Substitutions in a minibinder against a heavy metal-associated domain

The target was a heavy metal-associated domain protein from Bacteriovoracales, possibly one domain of a longer chain: MKNLMYTVEGMKCGGCSSKIENRFKAMPEITTVEIALDAKTVKVTASDEVSPMNLKKELEGLGFQVVKMEKF

The starting design was an 82-residue minibinder: SMLRLFRRIAEAARRGEPLPVSEREMASAERIFEIVDRVRKGLPPEPGMSREEREIDRILRGFSRRELRRIFDLGEDIIMPQ

The two are predicted to dock like this:
Amino acid sequence: MKNLMYTVEGMKCGGCSSKIENRFKAMPEITTVEIALDAKTVKVTASDEVSPMNLKKELEGLGFQVVKMEKF
Amino acid sequence: SMLRLFRRIAEAARRGEPLPVSEREMASAERIFEIVDRVRKGLPPEPGMSREEREIDRILRGFSRRELRRIFDLGEDIIMPQ
Repeated sequence: MKNLMYTVEGMKCGGCSSKIENRFKAMPEITTVEIALDAKTVKVTASDEVSPMNLKKELEGLGFQVVKMEKF
Repeated sequence: SMLRLFRRIAEAARRGEPLPVSEREMASAERIFEIVDRVRKGLPPEPGMSREEREIDRILRGFSRRELRRIFDLGEDIIMPQ
């Protein structure tokens, strides 16, 4: 398993966390999703085969700008 | 150039060594990683790739499974620090 953290901009609306949760929880390769609106972070635990760039693209497809990617 | 960065990444991966990448190179490193991941997954080449991207894709399709894993792992370390 790997632990990925994305710092995003564009989480302004009340439904922003629900969009991310709904998308990521539908992916069987993702185990947990933790969203911190105050910190503007999305923490994901996923299988070792997951591409960090695929998750970045999913966030961008939902309308968020990814400004930082890191392992935690 | 993106192709030159790719060759540096591939060589470092072959040696099992880290590769420091500048902030200016990071967008190219991310794009190279996307191509690596696509080849690793057995997907056909993306439509609309640039000339350099097509050359990187072509070179990668000649890599063994072991070589693809090594360059994938190094690429991930480059774009996901810590």

The target site comprised a helical stretch (P52, M53, N54, K56, K57), strand residues (K2, L4, M5, Y6, M69, E70, K71) and loop residues (D48 to S51, F72). The binder faced it with helix 2, helix 4 and its C-terminal tail. All structures and binding effects described here were computed, and none was measured. Each step made substitutions in the binder and was compared with the current lead, initially the starting design.

Step 1, D37→Y/R69→Y, ranked lower. Y37 in helix 2 lay against target S51 and hydrogen-bonded to the backbone of target E49, whereas the aspartate had only grazed S51 and N54. However, tyrosine at 69 in helix 4 gave up the arginine's salt bridge to E49, and binder D77 lost its bridge to target K71. These losses may have outweighed the gain.

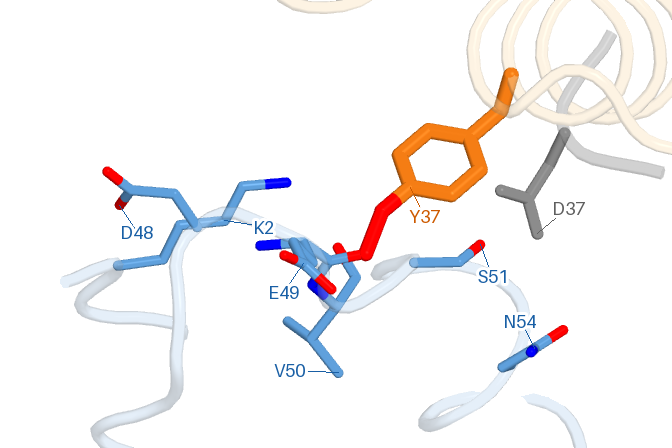
D37→Y near target E49, S51 and N54, with the old side chain in gray, the new one in orange and target residues in blue. The close-ups each come from a single predicted structure, whose polar contacts are dashed; the text counts only contacts that most of the models share.

In step 2, D37→E/E76→Q was predicted to bind far more weakly, and no reliable bound arrangement emerged. E76 in helix 4 had rested against target P52 and formed salt bridges with K2 and K71. Removing its charge between these lysines was a plausible cause, although the longer acid at 37 could have contributed.

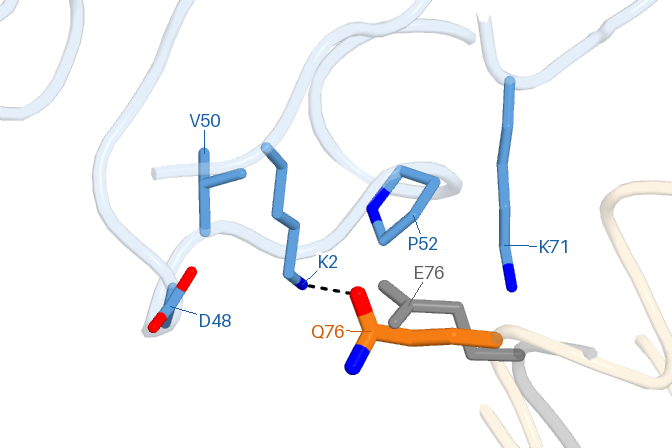
E76→Q near target K2, P52 and K71.

With R69→Q/M80→Y in step 3, the modelled interaction became much weaker, and the binder could not be placed with confidence. Glutamine lacked the charge with which R69 had paired with target E49. Tyrosine put a rigid ring where the tail's flexible M80 had fitted among target L4, P52, M69, E70 and K71. This step could not separate the two effects.

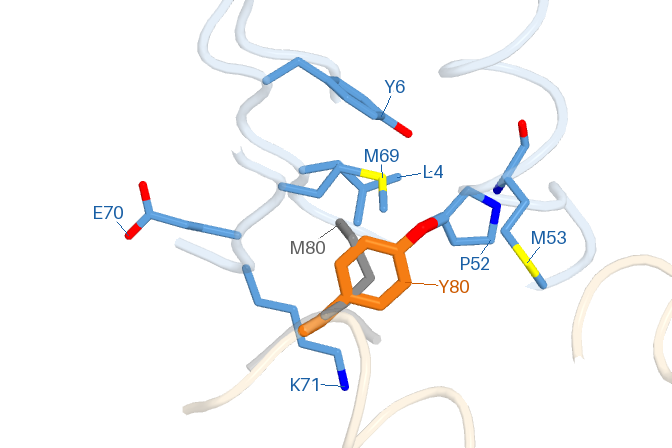
M80→Y among target L4, P52, M69, E70 and K71.

Step 4, E34→D, was predicted to bind more tightly and became the current lead. This helix 2 position kept its salt bridge to target K57 and its contact with M53, but no longer packed against K57. Neighbouring binder F33 gained contact with target S51. The shorter acid may have let the helix settle more favorably while preserving the charge pair.

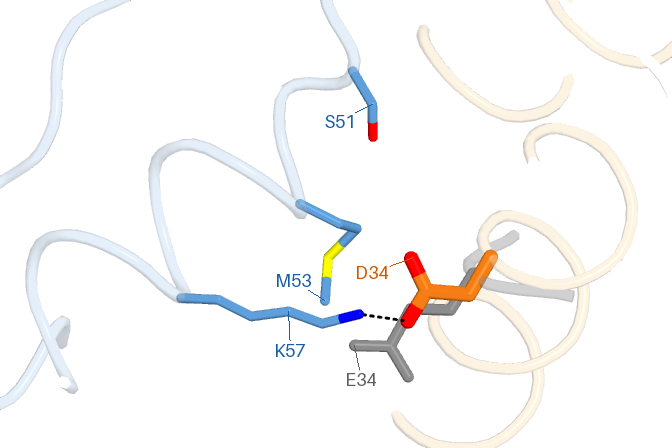
E34→D beside target S51, M53 and K57.

D37→H/Q82→N, in step 5, ranked lower. Histidine lay against target S51 more steadily than aspartate had, but binder R40 lost its hydrogen bond to the backbone of target E49. At the end of the tail, asparagine only brushed target K71, as glutamine had. The contacts gave no firm reason for the decline.

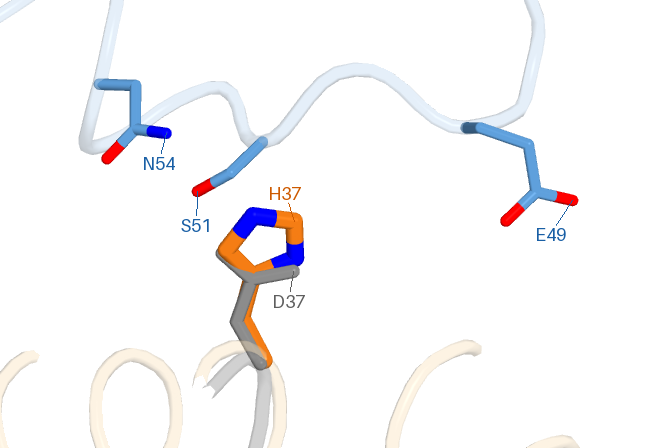
D37→H near target E49, S51 and N54.

Step 6 introduced I79→H, and predicted binding was far weaker, with no dependable model of the complex. The isoleucine in helix 4 had packed against target M53 and M69. A polar, flat imidazole was probably a poor partner for these methionines, which suited a branched aliphatic side chain.

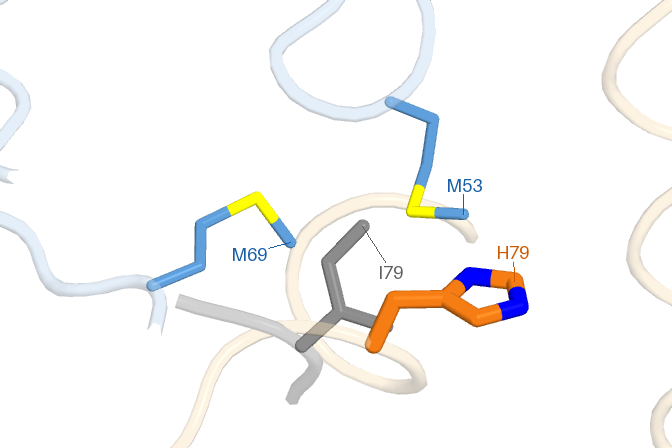
I79→H beside target M53 and M69.

In step 7, D37→Y/F72→W strengthened the modelled interaction, and both substitutions were carried forward. Y37 packed against target S51 and hydrogen-bonded to N54. W72 in helix 4 also settled on S51, where phenylalanine had made only glancing contact with the loop. Binder F33 lost its S51 contact, and R40 its hydrogen bond to target E49. The larger rings probably covered the loop better, but neither was tested alone. Because Y37 had also appeared in step 1, its value seemed to depend on the accompanying substitution.

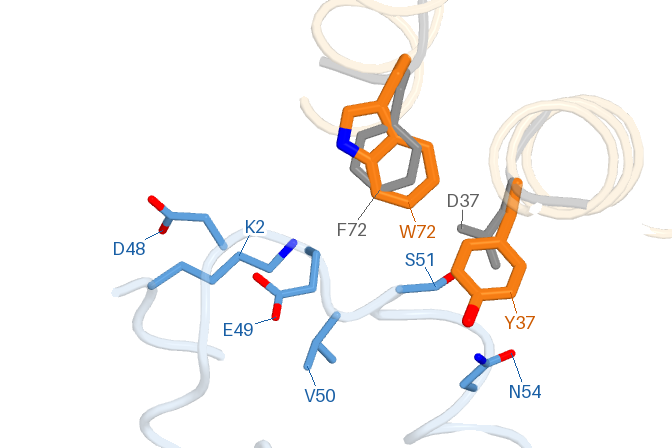
F72→W and D37→Y near target V50, S51 and N54.

Step 8, A27→R/D73→N, left the ranking essentially unchanged and was not retained. Neither position 27 in helix 2 nor position 73 in helix 4 touched the target consistently, before or after. The altered charges apparently had no partner across the interface.

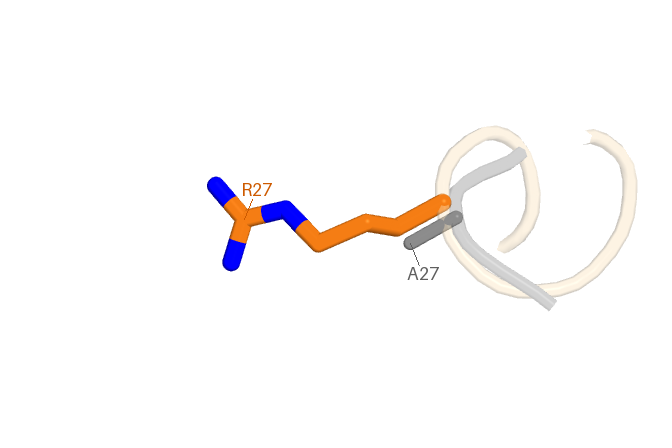
A27→R, with no target residue close enough to be drawn.

A27→R alone, in step 9, also ranked level with the current lead, which stayed in place. The arginine again found no lasting contact, although binder E30 gained one with target M69. Together with step 8, this suggested that D73→N had also mattered little.

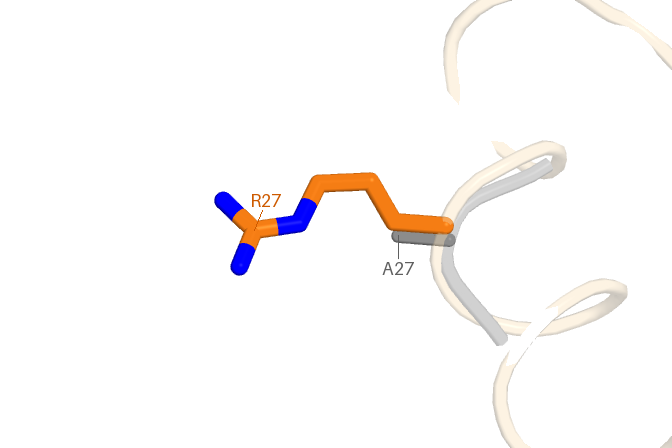
A27→R, with no target residue within drawing range.

For E30→I/P81→L in step 10, the ranking fell sharply. Isoleucine in helix 2 still touched target M53 but could not replace the glutamate's salt bridge to K56. In the tail, L81 lost the backbone hydrogen bond that proline had made with target K71. Binder W72 gained target V50, while D34 lost M53 and M80 lost L4. Losing polar anchors in two separate regions probably accounted for the fall.

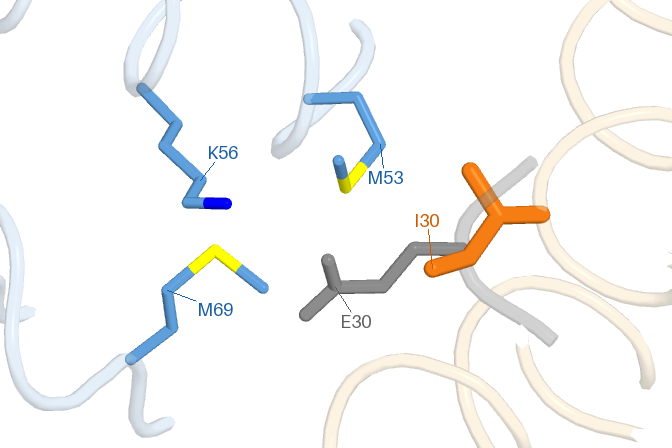
E30→I near target M53, K56 and M69.

Step 11, G75→L, was predicted to bind more tightly and became the current lead. Neither glycine nor leucine at this helix 4 position made steady contact with the target, but binder F33 regained target S51 and W72 gained V50. Leucine favors helical structure much more than glycine does, so it may have steadied the helix and helped position these rings.

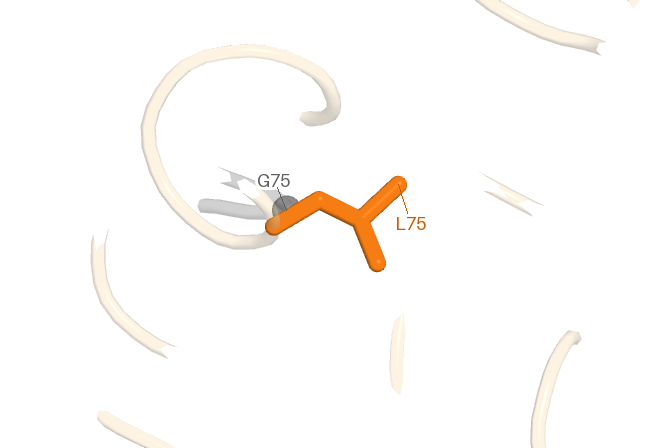
G75→L, with no target residue near enough to be shown.

The modelled interaction weakened with F33→H in step 12. The phenylalanine in helix 2 had covered target S51, P52 and M53. Histidine kept S51 and M53 but lost P52, and binder W72 came away from target V50. The smaller, more polar ring was probably a poorer match for the nonpolar proline.

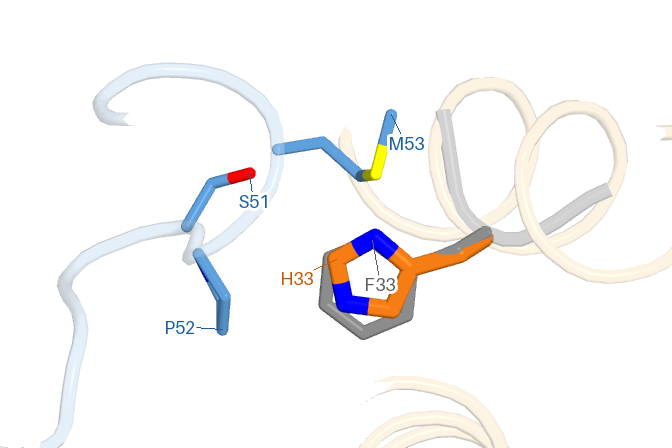
F33→H against target S51, P52 and M53.

Step 13, F33→W/E76→K, ranked far lower and yielded no trustworthy binding geometry. Lysine placed a positive charge where glutamate had bridged target K2 and K71, making repulsion likely. Tryptophan might also have crowded the S51 to M53 surface that phenylalanine had fitted. Charge loss at 76 was common to this step and step 2, but was never tested alone.

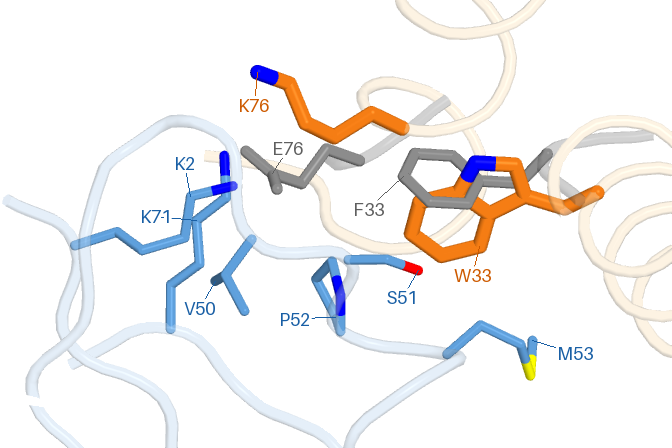
E76→K and F33→W near target K2, P52, M53 and K71.

In step 14, D34→N/P81→L was predicted to bind much more weakly. Neutral N34 lost the salt bridge to target K57 and only skimmed M53. L81 packed against target K68, and its backbone bonded to M69 instead of K71, while binder M80 lost target L4. The tail thus appeared to have shifted along the strand. Either this shift or the missing charge could have been responsible.

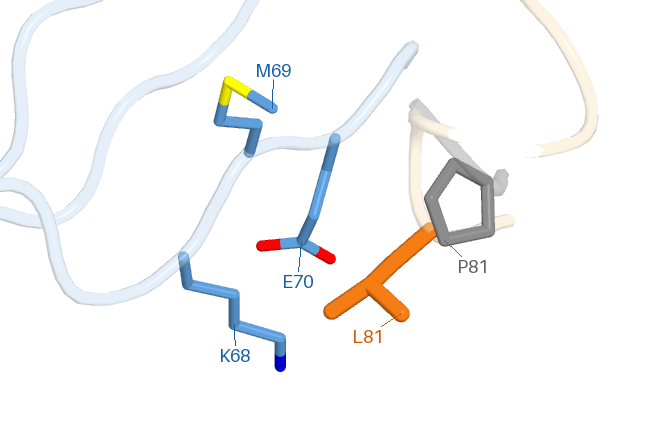
P81→L beside target K68, M69 and E70.

M80→Y alone, in step 15, ranked far lower, and no convincing complex was obtained. The methionine had nestled among target L4, P52, M69, E70 and K71, a space that probably could not accept a rigid, hydroxyl-bearing ring. This substitution could therefore have been enough to explain step 3, leaving the cost of R69→Q unknown.

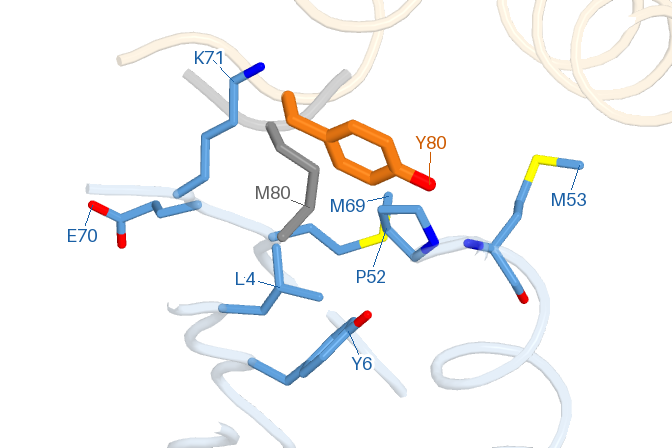
M80→Y near target L4, Y6, P52, M69 and K71.

Step 16, E30→V, made the modelled interaction much weaker. Like isoleucine in step 10, valine kept the contact with target M53 but lost the salt bridge to K56. Binder F33 also lost target S51, and W72 lost V50. Nonpolar contact apparently could not replace the charge pair, and the low helix propensity of valine may have added to the cost.

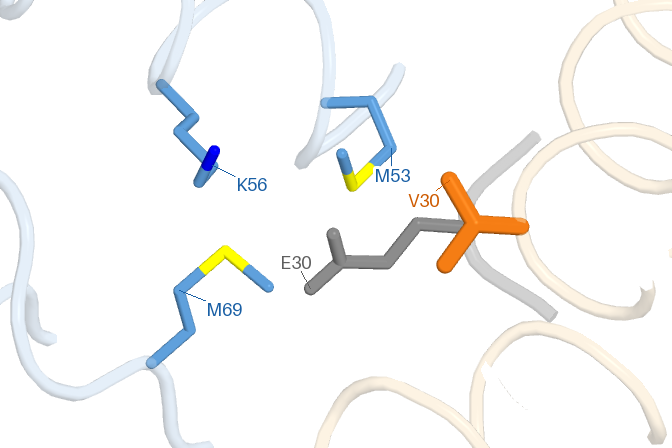
E30→V near target M53, K56 and M69.

With M80→F in step 17, predicted binding was far weaker. Phenylalanine kept all the methionine's target neighbours and also reached Y6. Elsewhere, however, binder I79 lost target M53, F33 lost S51 and W72 lost V50. The ring seemed to fit only by disturbing the rest of the interface. Since both aromatic replacements ranked far lower, shape was a likelier problem than the tyrosine hydroxyl alone.

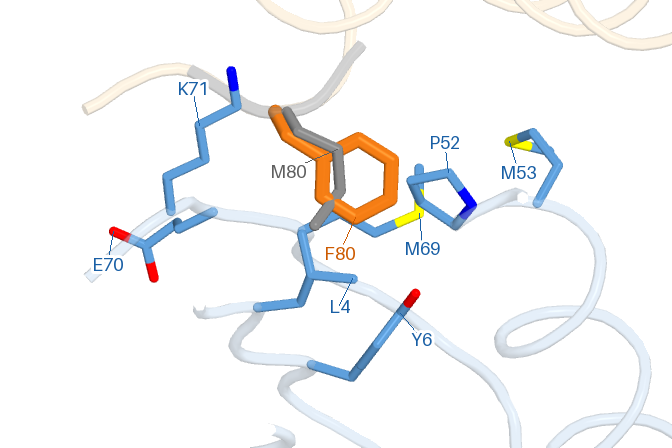
M80→F among target L4, Y6, P52, M69 and K71.

The best design came from step 11 and carried E34→D/D37→Y/F72→W/G75→L. It ranked far above the starting design, and its interface was predicted with confidence.

Its sequence was: SMLRLFRRIAEAARRGEPLPVSEREMASAERIFDIVYRVRKGLPPEPGMSREEREIDRILRGFSRRELRRIWDLLEDIIMPQ

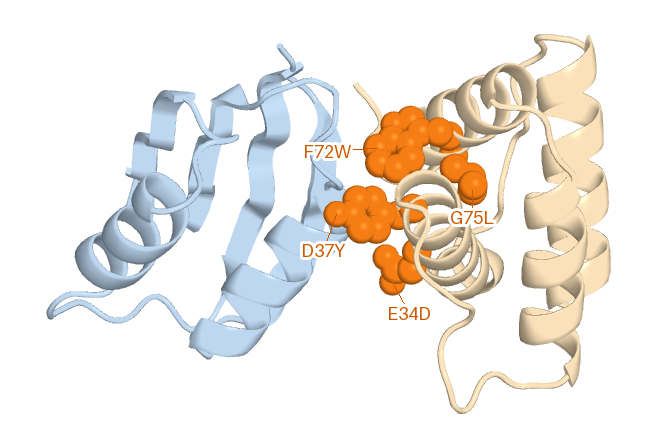
The whole final complex, with the target in pale blue, the binder in pale orange and side chains that differ from the start as orange spheres.

Overall, the predictions favored a binder that met the target's lysines with acids: E30 for K56, D34 for K57, E76 for K2 and K71, and D77 for K71. Aspartate outranked glutamate at 34. Between these charges, the favored nonpolar contacts were F33 on target S51, P52 and M53, I79 on M53, and a flexible M80 among L4, P52 and the M69 to K71 strand. Binder P81 held the tail to target K71 through a backbone hydrogen bond. Y37 and W72 were favored as a pair over target V50, S51 and N54, and leucine was preferred to glycine at 75 despite making no steady target contact.

The predictions argued most directly against aromatic rings at 80, histidine at 33 or 79, and a branched nonpolar residue at 30. Removing the negative charge at 34 or 76, or replacing R69 or P81, also looked unfavorable, although that evidence came only from paired substitutions.